# Changing a minibinder against a barstar family protein

The target, a barstar family protein from an Acidimicrobiia bacterium: MTVLREVLDGRAEPAIYQVPADTDVDEIAESASSAGWQFVRIDGAQATDKAAVMRAMESSFGFPEWFGRNLDALADSLTDVRHEHGTVVLWDRADVFAGADPRQYNAVLSVLLSRSRSPVGGPFLTLLREAGEQSDPSSPSSPSESSDHGPESGDHDHHG

The starting binder, 71 residues long: SREEEREELLRGFARLVDRYPDPELEKVYRHLVYSVRSDDDDEEFSEELDERYRRLYELFRRRAERRRRRR

The predicted pose of the binder on its target:
């Protein structure tokens, strides 16, 4: 989260940054909201080609039905993603498209970065959250249940 | 052909923009131009978009017709 705070505070350029896989989406959204920035999450888990990425972006940004679904259309539509203080975009599982079509992935990143460098529409920050870690399920037993030190026991602990 | 249909649609939108300026229509036209002239479109993507643009063309054409009939 450090890079997110630096950008929100104006101490780092809005650009494209990777964040650790265990970064909490709700914390990103809350940090953006508290700073007055808009938050957009792109779910890339099923996006294995450029068409699927364009659909995911169309849905995530809420682009109108006339969105042209190519890189020029994306560049134009991102100038309409406007917010007084800025926009934070989280592209989850961007690795799916990066692995499937690295050239087109880099082209999409170039469009996102160009939007970040644009003077129109406010600051535009893109965060890429690494794959590899899914949120772990919460512990099966709540720690609030146990003064017990882990159920180290089928056995000596308890319950019945 | 698909190329001929796209060019015809492009010309239709251009006429509407010229006669009945509308900021939304101008954005639609711009995105159609991007789609027609982009090297990164594929056929299945283009067919889906062509259907959308035909529906949008009819929408804006009917809107323009209503404005003409009121006057």
């Amino acid at each position: 989260m450090t890079v997110l705070r630096e950008v929100l505070d104006g101490r780092a350029e809005p650009a494209i940054y990777q964040v650790p896989a265990d970064t909490d989406v709700d914390e990103i959204a809350e940090s953006a909201s508290s700073a007055g920035w808009q938050f957009v999450r792109i779910d890339g888990a099923q996006a294995t080609d450029k068409a699927a990425v364009m659909r995911a972006m169309e849905s995530s940004f809420g682009f109108p039905e006339w969105f042209g679904r190519n890189l020029d259309a994306l560049a134009d539509s991102l100038t309409d993603v406007r917010h007084e203080h800025g926009t934070v975009v989280l592209w989850d599982r961007a690795d799916v498209f990066a692995g499937a079509d690295p050239r087109q992935y880099n082209a999409v990143l170039s469009v996102l970065l160009s939007r970040s460098r644009s003077p129109v529409g406010g600051p535009f920050l893109t965060l890429l959250r690494e794959a590899g870690e899914q949120s772990d399920p919460s512990s099966p037993s709540s720690p609030s249940e146990s003064s017990d030190h882990g159920p180290e026991s089928g056995d000596h602990d308890h319950h019945g | 052909s698909r190329e001929e249909e796209r060019e015809e649609l492009l010309r239709g939108f251009a006429r509407l923009v010229d006669r009945y300026p509308d900021p939304e229509l101008e954005k639609v036209y711009r995105h159609l131009v991007y789609s027609v002239r982009s090297d990164d479109d594929d056929e299945e993507f283009s067919e889906e978009l062509d259907e959308r643009y035909r529906r949008l063309y009819e929408l804006f054409r009917r809107r323009a017709e209503r404005r003409r009939r009121r006057r």

The site centres on a target loop running from E65 to N70, followed by a helix carrying D72, A73 and D76. The loop offers an aromatic side chain at W66, backbone groups for hydrogen bonding and a positive charge at R69. Target K50, E58 and D80 add charges around it. The binder faces this surface with its second and third helices and the loop between them.

All structures and binding outcomes here are computer predictions, not measurements. Each mutant is made from the baseline, the best design so far, and compared with it.

## R30P+Y34L

In the binder's second helix, R30 forms a salt bridge with target D76, and Y34 lies against target D72, A73 and D76. The mutant is predicted to bind far more weakly, and the model cannot place it reliably. Proline removes the charge and probably distorts the helix, while leucine gives up a broad ring. Either could be responsible.

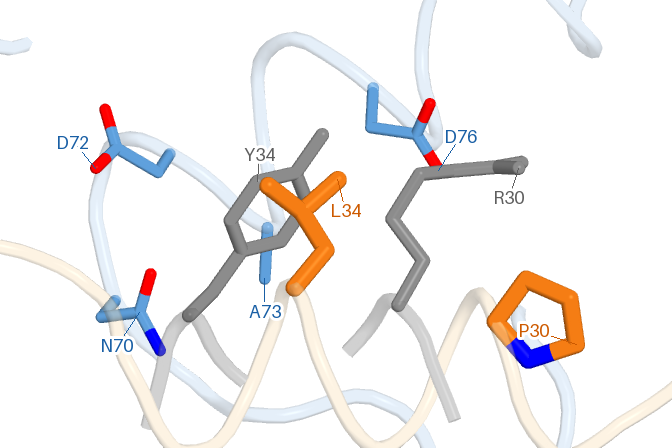
R30P and Y34L near target N70, D72, A73 and D76, with old side chains gray, new ones orange and target residues blue. In every panel, a dashed line is a polar contact in that particular model; the discussion ignores those that don't recur across predictions.

## F45Y+S46D

Both positions lie in the binder's connecting loop, where F45 rests against target A51 and R69 and S46 has no lasting partner. The pair is predicted to improve binding, and it enters the baseline. Y45 makes no stable contact, but D46 forms a salt bridge with target R69. That charge pairing is a plausible cause, though the changes are not tested separately.

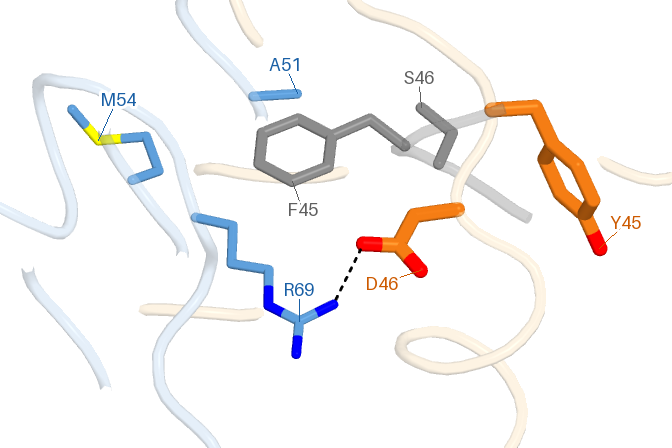
F45Y and S46D beside target A51, M54 and R69.

## K27I

Binder K27, in the second helix, leans on target W66 and pairs with target D80. Isoleucine here is predicted to diminish binding. It still meets W66, and binder L49 gains contact with target R69, but the salt bridge is gone. Lysine probably suits this spot because it combines a hydrocarbon stem with a charged tip.

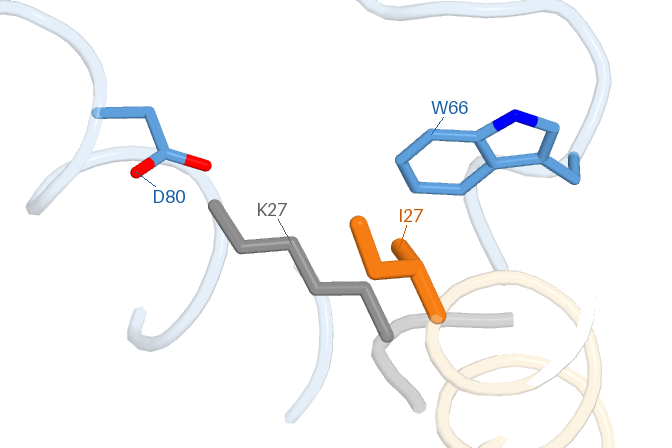
K27I with target W66 and D80.

## E24D+Y34S

Binder E24 only grazes target W66, while Y34 covers target D72, A73 and D76. This mutant is a poorer predicted binder. D24 falls out of contact, and S34 trades the ring's packing for a hydrogen bond to target N70. The uncovered helix surface seems the likelier cost.

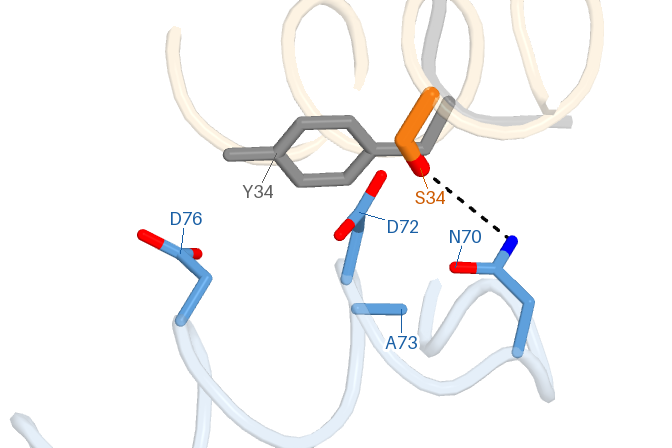
Y34S near target N70, D72, A73 and D76.

## D46S+Y53F

Binder D46 pairs with target R69. Y53, in the third helix, sits against target W66 and hydrogen-bonds to its backbone. Changing both is predicted to impair binding severely. S46 loses the salt bridge, and F53 keeps the ring contact but lacks the hydroxyl for the hydrogen bond. Both polar links may matter.

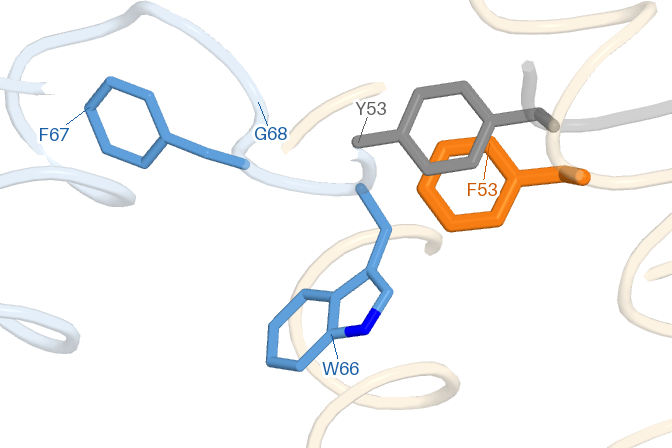
Y53F beside target W66, F67 and G68.

## D40H+L49V

D40, in the binder's loop, pairs with target K50, and L49, in the third helix, rests on target G68. Predicted binding is about the same, so the baseline stays. H40 has no regular partner, while V49 touches target G68 and R69. Binder E24 and S38 pick up contacts with target W66 and N70, respectively, but binder H31 loses its hydrogen bond to the G68 backbone. Gains and losses may cancel.

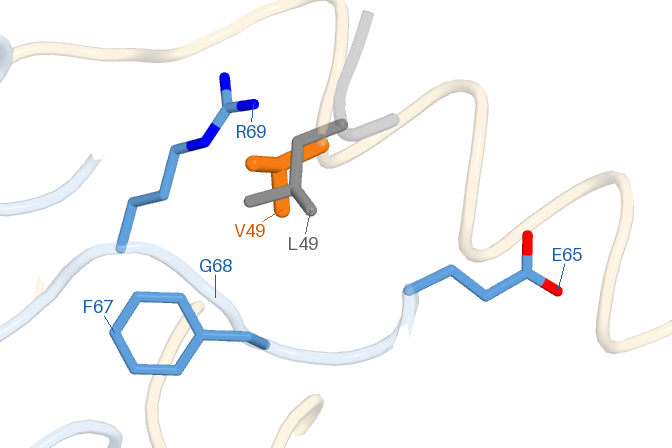
L49V with target E65, F67, G68 and R69.

## R30E+R52H

Binder R30 pairs with target D76. R52, in the third helix, forms a salt bridge with target E58 and a hydrogen bond to the target E65 backbone, despite lying near the positive R69. The mutant is predicted to bind much worse, with no dependable placement. Glutamate would likely repel D76, and histidine lacks arginine's reach and steady charge.

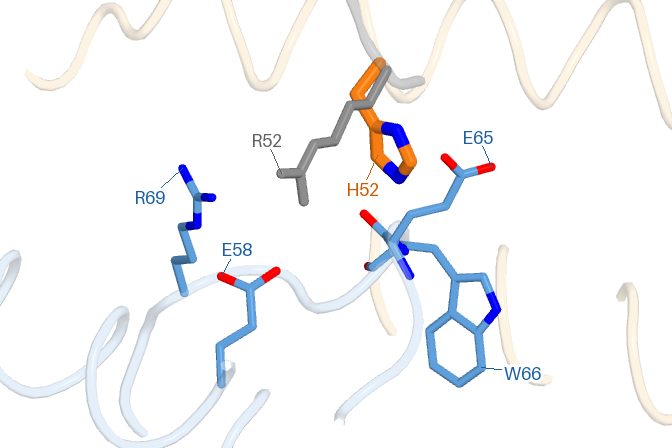
R52H, overlaid on the baseline's pose, with target E58, E65, W66 and R69.

## V28F+L49Y

Binder V28, in the second helix, touches target W66, and L49 touches target G68. The aromatic replacements are predicted to diminish binding sharply, leaving the arrangement of the complex uncertain. One or both rings may be too bulky for places so close to the target loop.

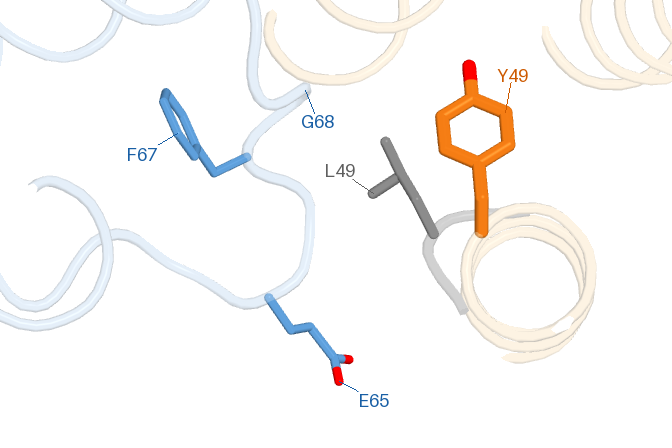
L49Y, overlaid on the baseline's pose, near target E65, F67 and G68.

## D40F

This change replaces only binder D40, the partner of target K50. Predicted binding is essentially unchanged, and the baseline stays. F40 finds no lasting contact, so the lost salt bridge apparently contributes little in this design. Exposed charge pairs often do, because water competes for both partners.

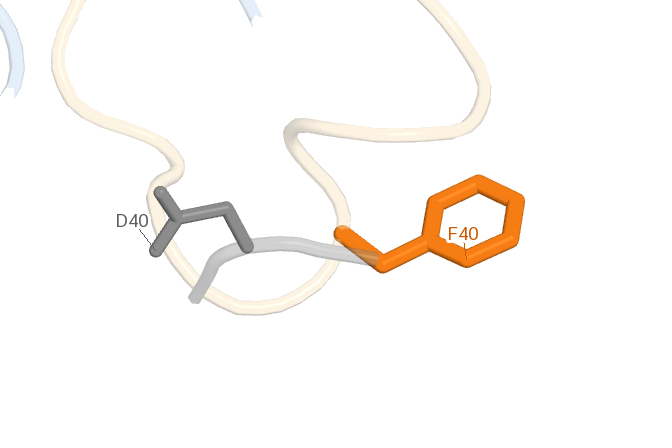
D40F, with the old binder overlaid on the new pose and no target residue close enough to draw.

## H31L+R52Q

Binder H31, in the second helix, nestles among target W66, F67, G68 and A73, hydrogen-bonding to the G68 backbone and to D76. R52 holds target E58 and E65. The mutant is a far poorer predicted binder and has no reliable docked position. Leucine cannot make histidine's hydrogen bonds, and glutamine cannot make a salt bridge, so both helices may lose their hold.

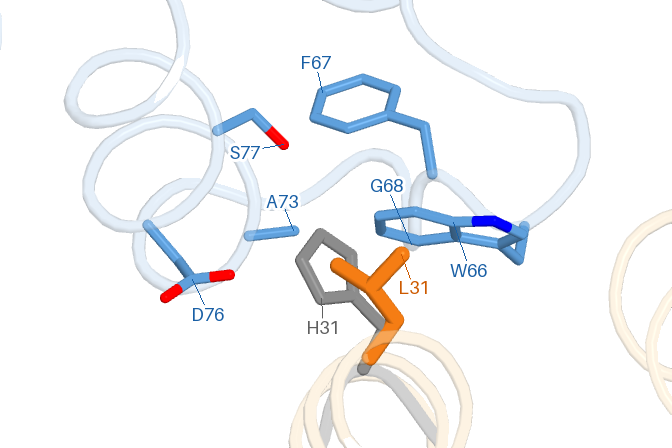
H31L, overlaid on the baseline's pose, among target W66, F67, G68, A73 and D76.

## H31K+L56M

Binder H31 links the target's loop and helix, while L56, in the third helix, lies against target E65 and W66. These changes are predicted to impair binding greatly, and the model settles on no convincing complex. Lysine can donate hydrogen bonds but probably cannot reproduce the fit of a compact ring. Methionine's share of the loss is unknown.

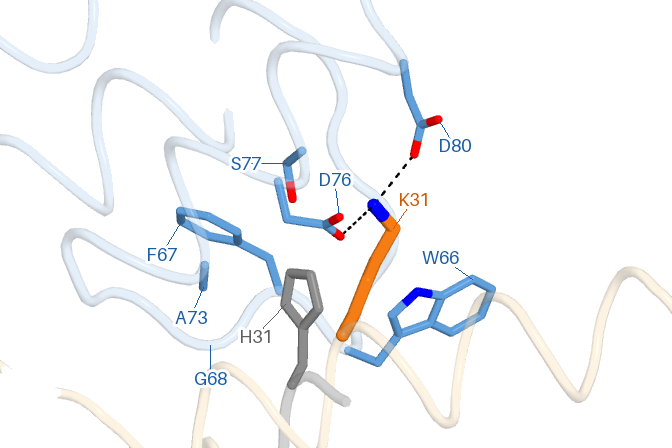
H31K near target W66, F67, G68, A73, D76 and D80.

## K27R+L49A

Binder K27 contacts target W66 and D80, and L49 covers target G68. The mutant is predicted to bind more weakly. R27 keeps lysine's contacts and adds a salt bridge with target D76, but A49 no longer reaches the target. Binder D46 and E48 also lose target R69, and R52 loses target E58. Leucine may help seat this whole stretch of the binder.

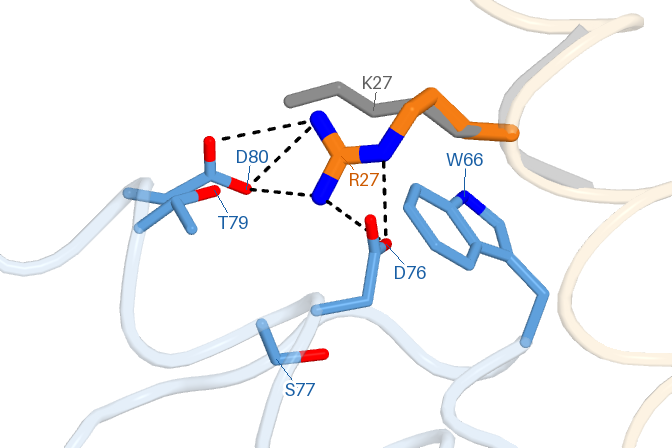
K27R with target W66, D76 and D80.

## E43D

E43, in the binder's loop, only brushes target R69 and N70. Shortening it is predicted to boost binding, and the mutant becomes the baseline. D43 forms a salt bridge with target K50, and the backbone of binder Y34 gains a hydrogen bond to target N70. Since the charge is unchanged, the benefit probably comes from where the shorter side chain holds it.

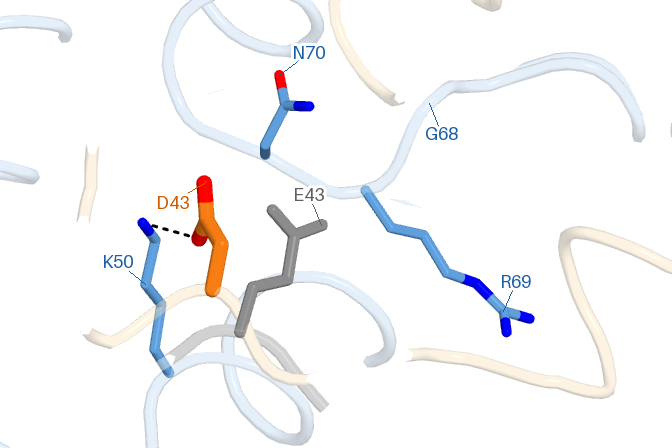
E43D beside target K50, G68, R69 and N70.

## Y34A+D43E

Binder Y34 lies over target D72, A73 and D76, with its backbone bonded to target N70, and D43 pairs with target K50. This mutant is predicted to bind far worse. A34 only skims N70 and D72, and E43 loses K50. The reversal undoes the previous gain, and removing the ring likely adds to the damage.

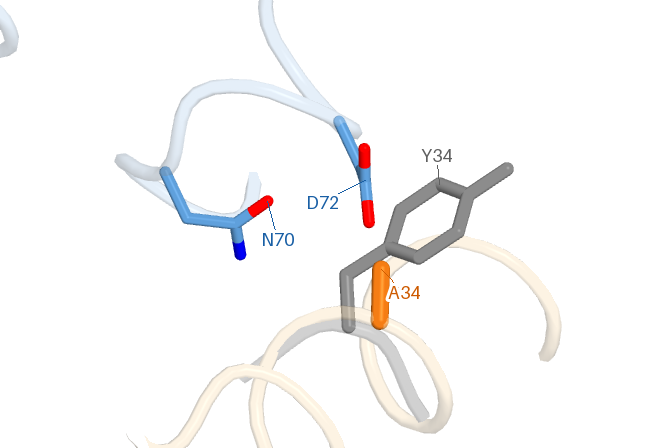
Y34A near target N70 and D72, with the old binder overlaid on the new pose.

## H31R+R52Q

Binder H31 hydrogen-bonds to target G68 and D76, and R52 engages target E58 and E65. The pair is predicted to diminish binding steeply, and no trustworthy pose emerges. Arginine may be too long for histidine's niche, although the charge lost at position 52 could also explain the result.

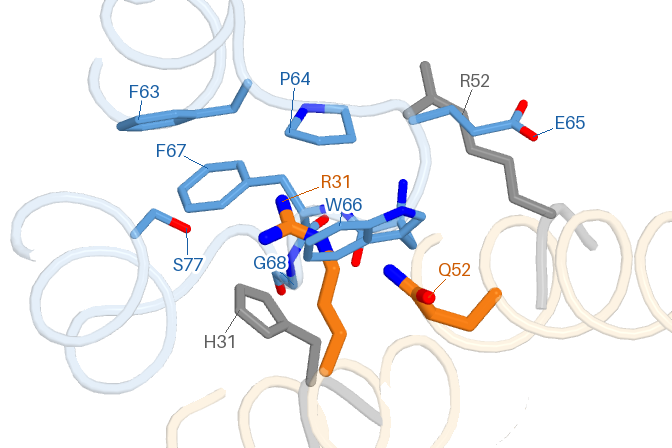
H31R and R52Q, overlaid on the baseline's pose, near target E65, W66, F67, G68 and S77.

## R52Q+Y53F

These binder neighbours bond to the target loop's backbone, R52 at E65 and Y53 at W66, and R52 also pairs with target E58. The mutant is a much poorer predicted binder. Q52 still touches and hydrogen-bonds to E65 but loses E58. F53 loses its hydrogen bond and barely reaches W66, which binder L49 now contacts. The charge and the hydroxyl probably help fasten the third helix to the target.

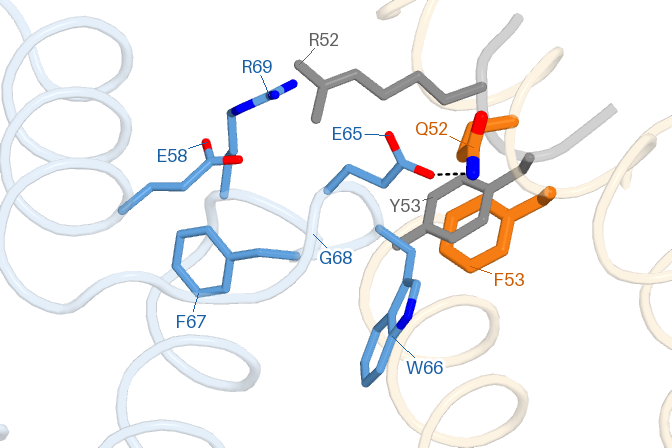
R52Q and Y53F with target E58, E65, W66 and R69.

## S35Y+L59E

Binder S35, in the second helix, lightly touches target G68 and N70, while L59, in the third, has no regular partner. The mutant is predicted to bind more tightly and becomes the baseline. Y35 remains in light contact, and E59 sits near the similarly negative target E65, so neither obviously explains the gain. Binder R30 loses its packing against target D76, but R55 gains a salt bridge with E65, suggesting an indirect benefit.

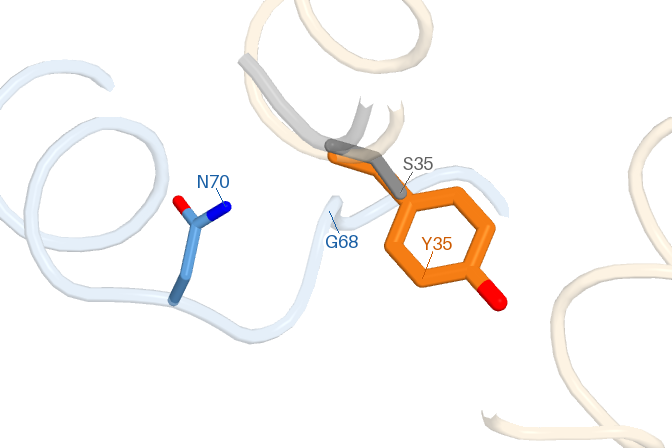
S35Y beside target G68 and N70.

## D22T+D43E

Binder D22, in the loop before the second helix, has no stable target contact, whereas D43 pairs with target K50. The changes are predicted to impair binding. T22 stays out of contact, and E43 again misses K50. Binder D40 and D42 also lose hydrogen bonds to target Q104, and D42 loses a salt bridge with target R103. Aspartate at 43 may help position the surrounding loop.

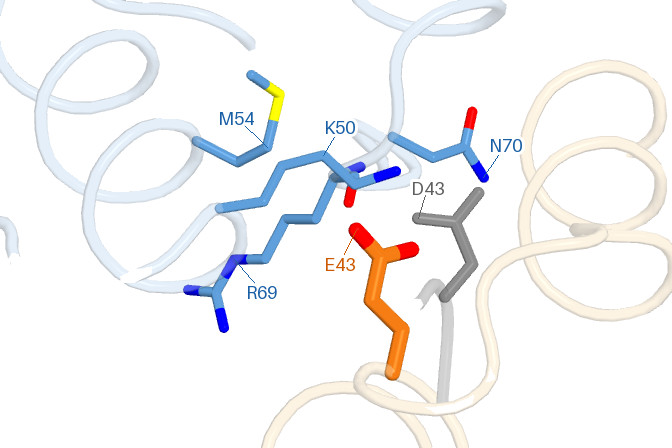
D43E with target K50, M54, R69 and N70.

## E24D+D41A

Binder E24 grazes target W66, and D41, in the connecting loop, has no lasting partner. This mutant is a better predicted binder, and both changes are kept. Neither new residue holds a target contact, so the contacts do not explain the gain. The result does suggest that Y34S was the costly half of E24D+Y34S.

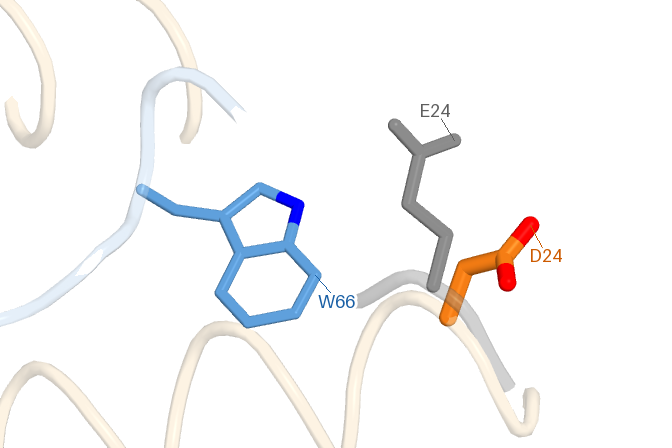
E24D near target W66.

## The final design

The best design overall carries E24D+S35Y+D41A+E43D+F45Y+S46D+L59E. It is predicted to bind far better than the start, with a confidently modelled interface.

Its sequence: SREEEREELLRGFARLVDRYPDPDLEKVYRHLVYYVRSDDADDEYDEELDERYRRLYEEFRRRAERRRRRR

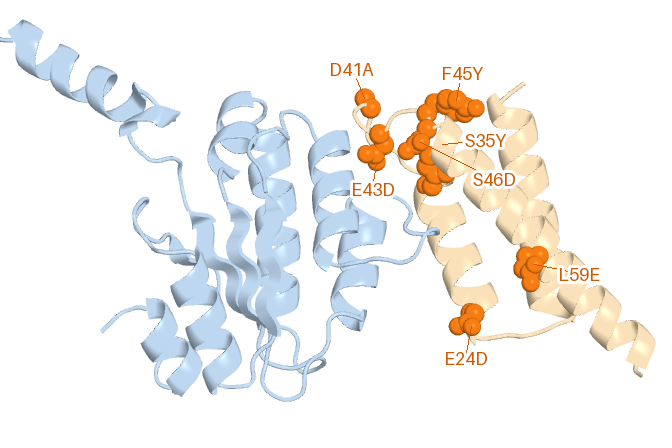
The final complex, with the target pale blue, the binder pale orange and side chains that differ from the start as orange spheres.

## What this target wants

The predictions favor a binder that surrounds target W66 and hydrogen-bonds to the backbone of its loop. On the second helix, that means histidine at 31 for target G68 and D76, and a broad tyrosine at 34 across target D72, A73 and D76. On the third, it means arginine at 52 for target E58 and E65, and tyrosine at 53 for the W66 backbone. These positions were changed only in pairs, so their individual importance is inferred.

Around this core, the predictions favor aliphatic side chains at binder positions 28, 49 and 56, and positive ones at 27 and 30, facing the target's acidic helix. In the connecting loop, aspartates at 43 and 46 meet target K50 and R69. Position 40 tolerated uncharged replacements when tested.

The predictions argue against proline in the second helix, an acid facing target D76, an uncharged residue at 27 and aromatic rings at both 28 and 49. They also discourage replacing H31, shrinking Y34, removing the charge of R52 or the hydroxyl of Y53, and lengthening D43 to glutamate.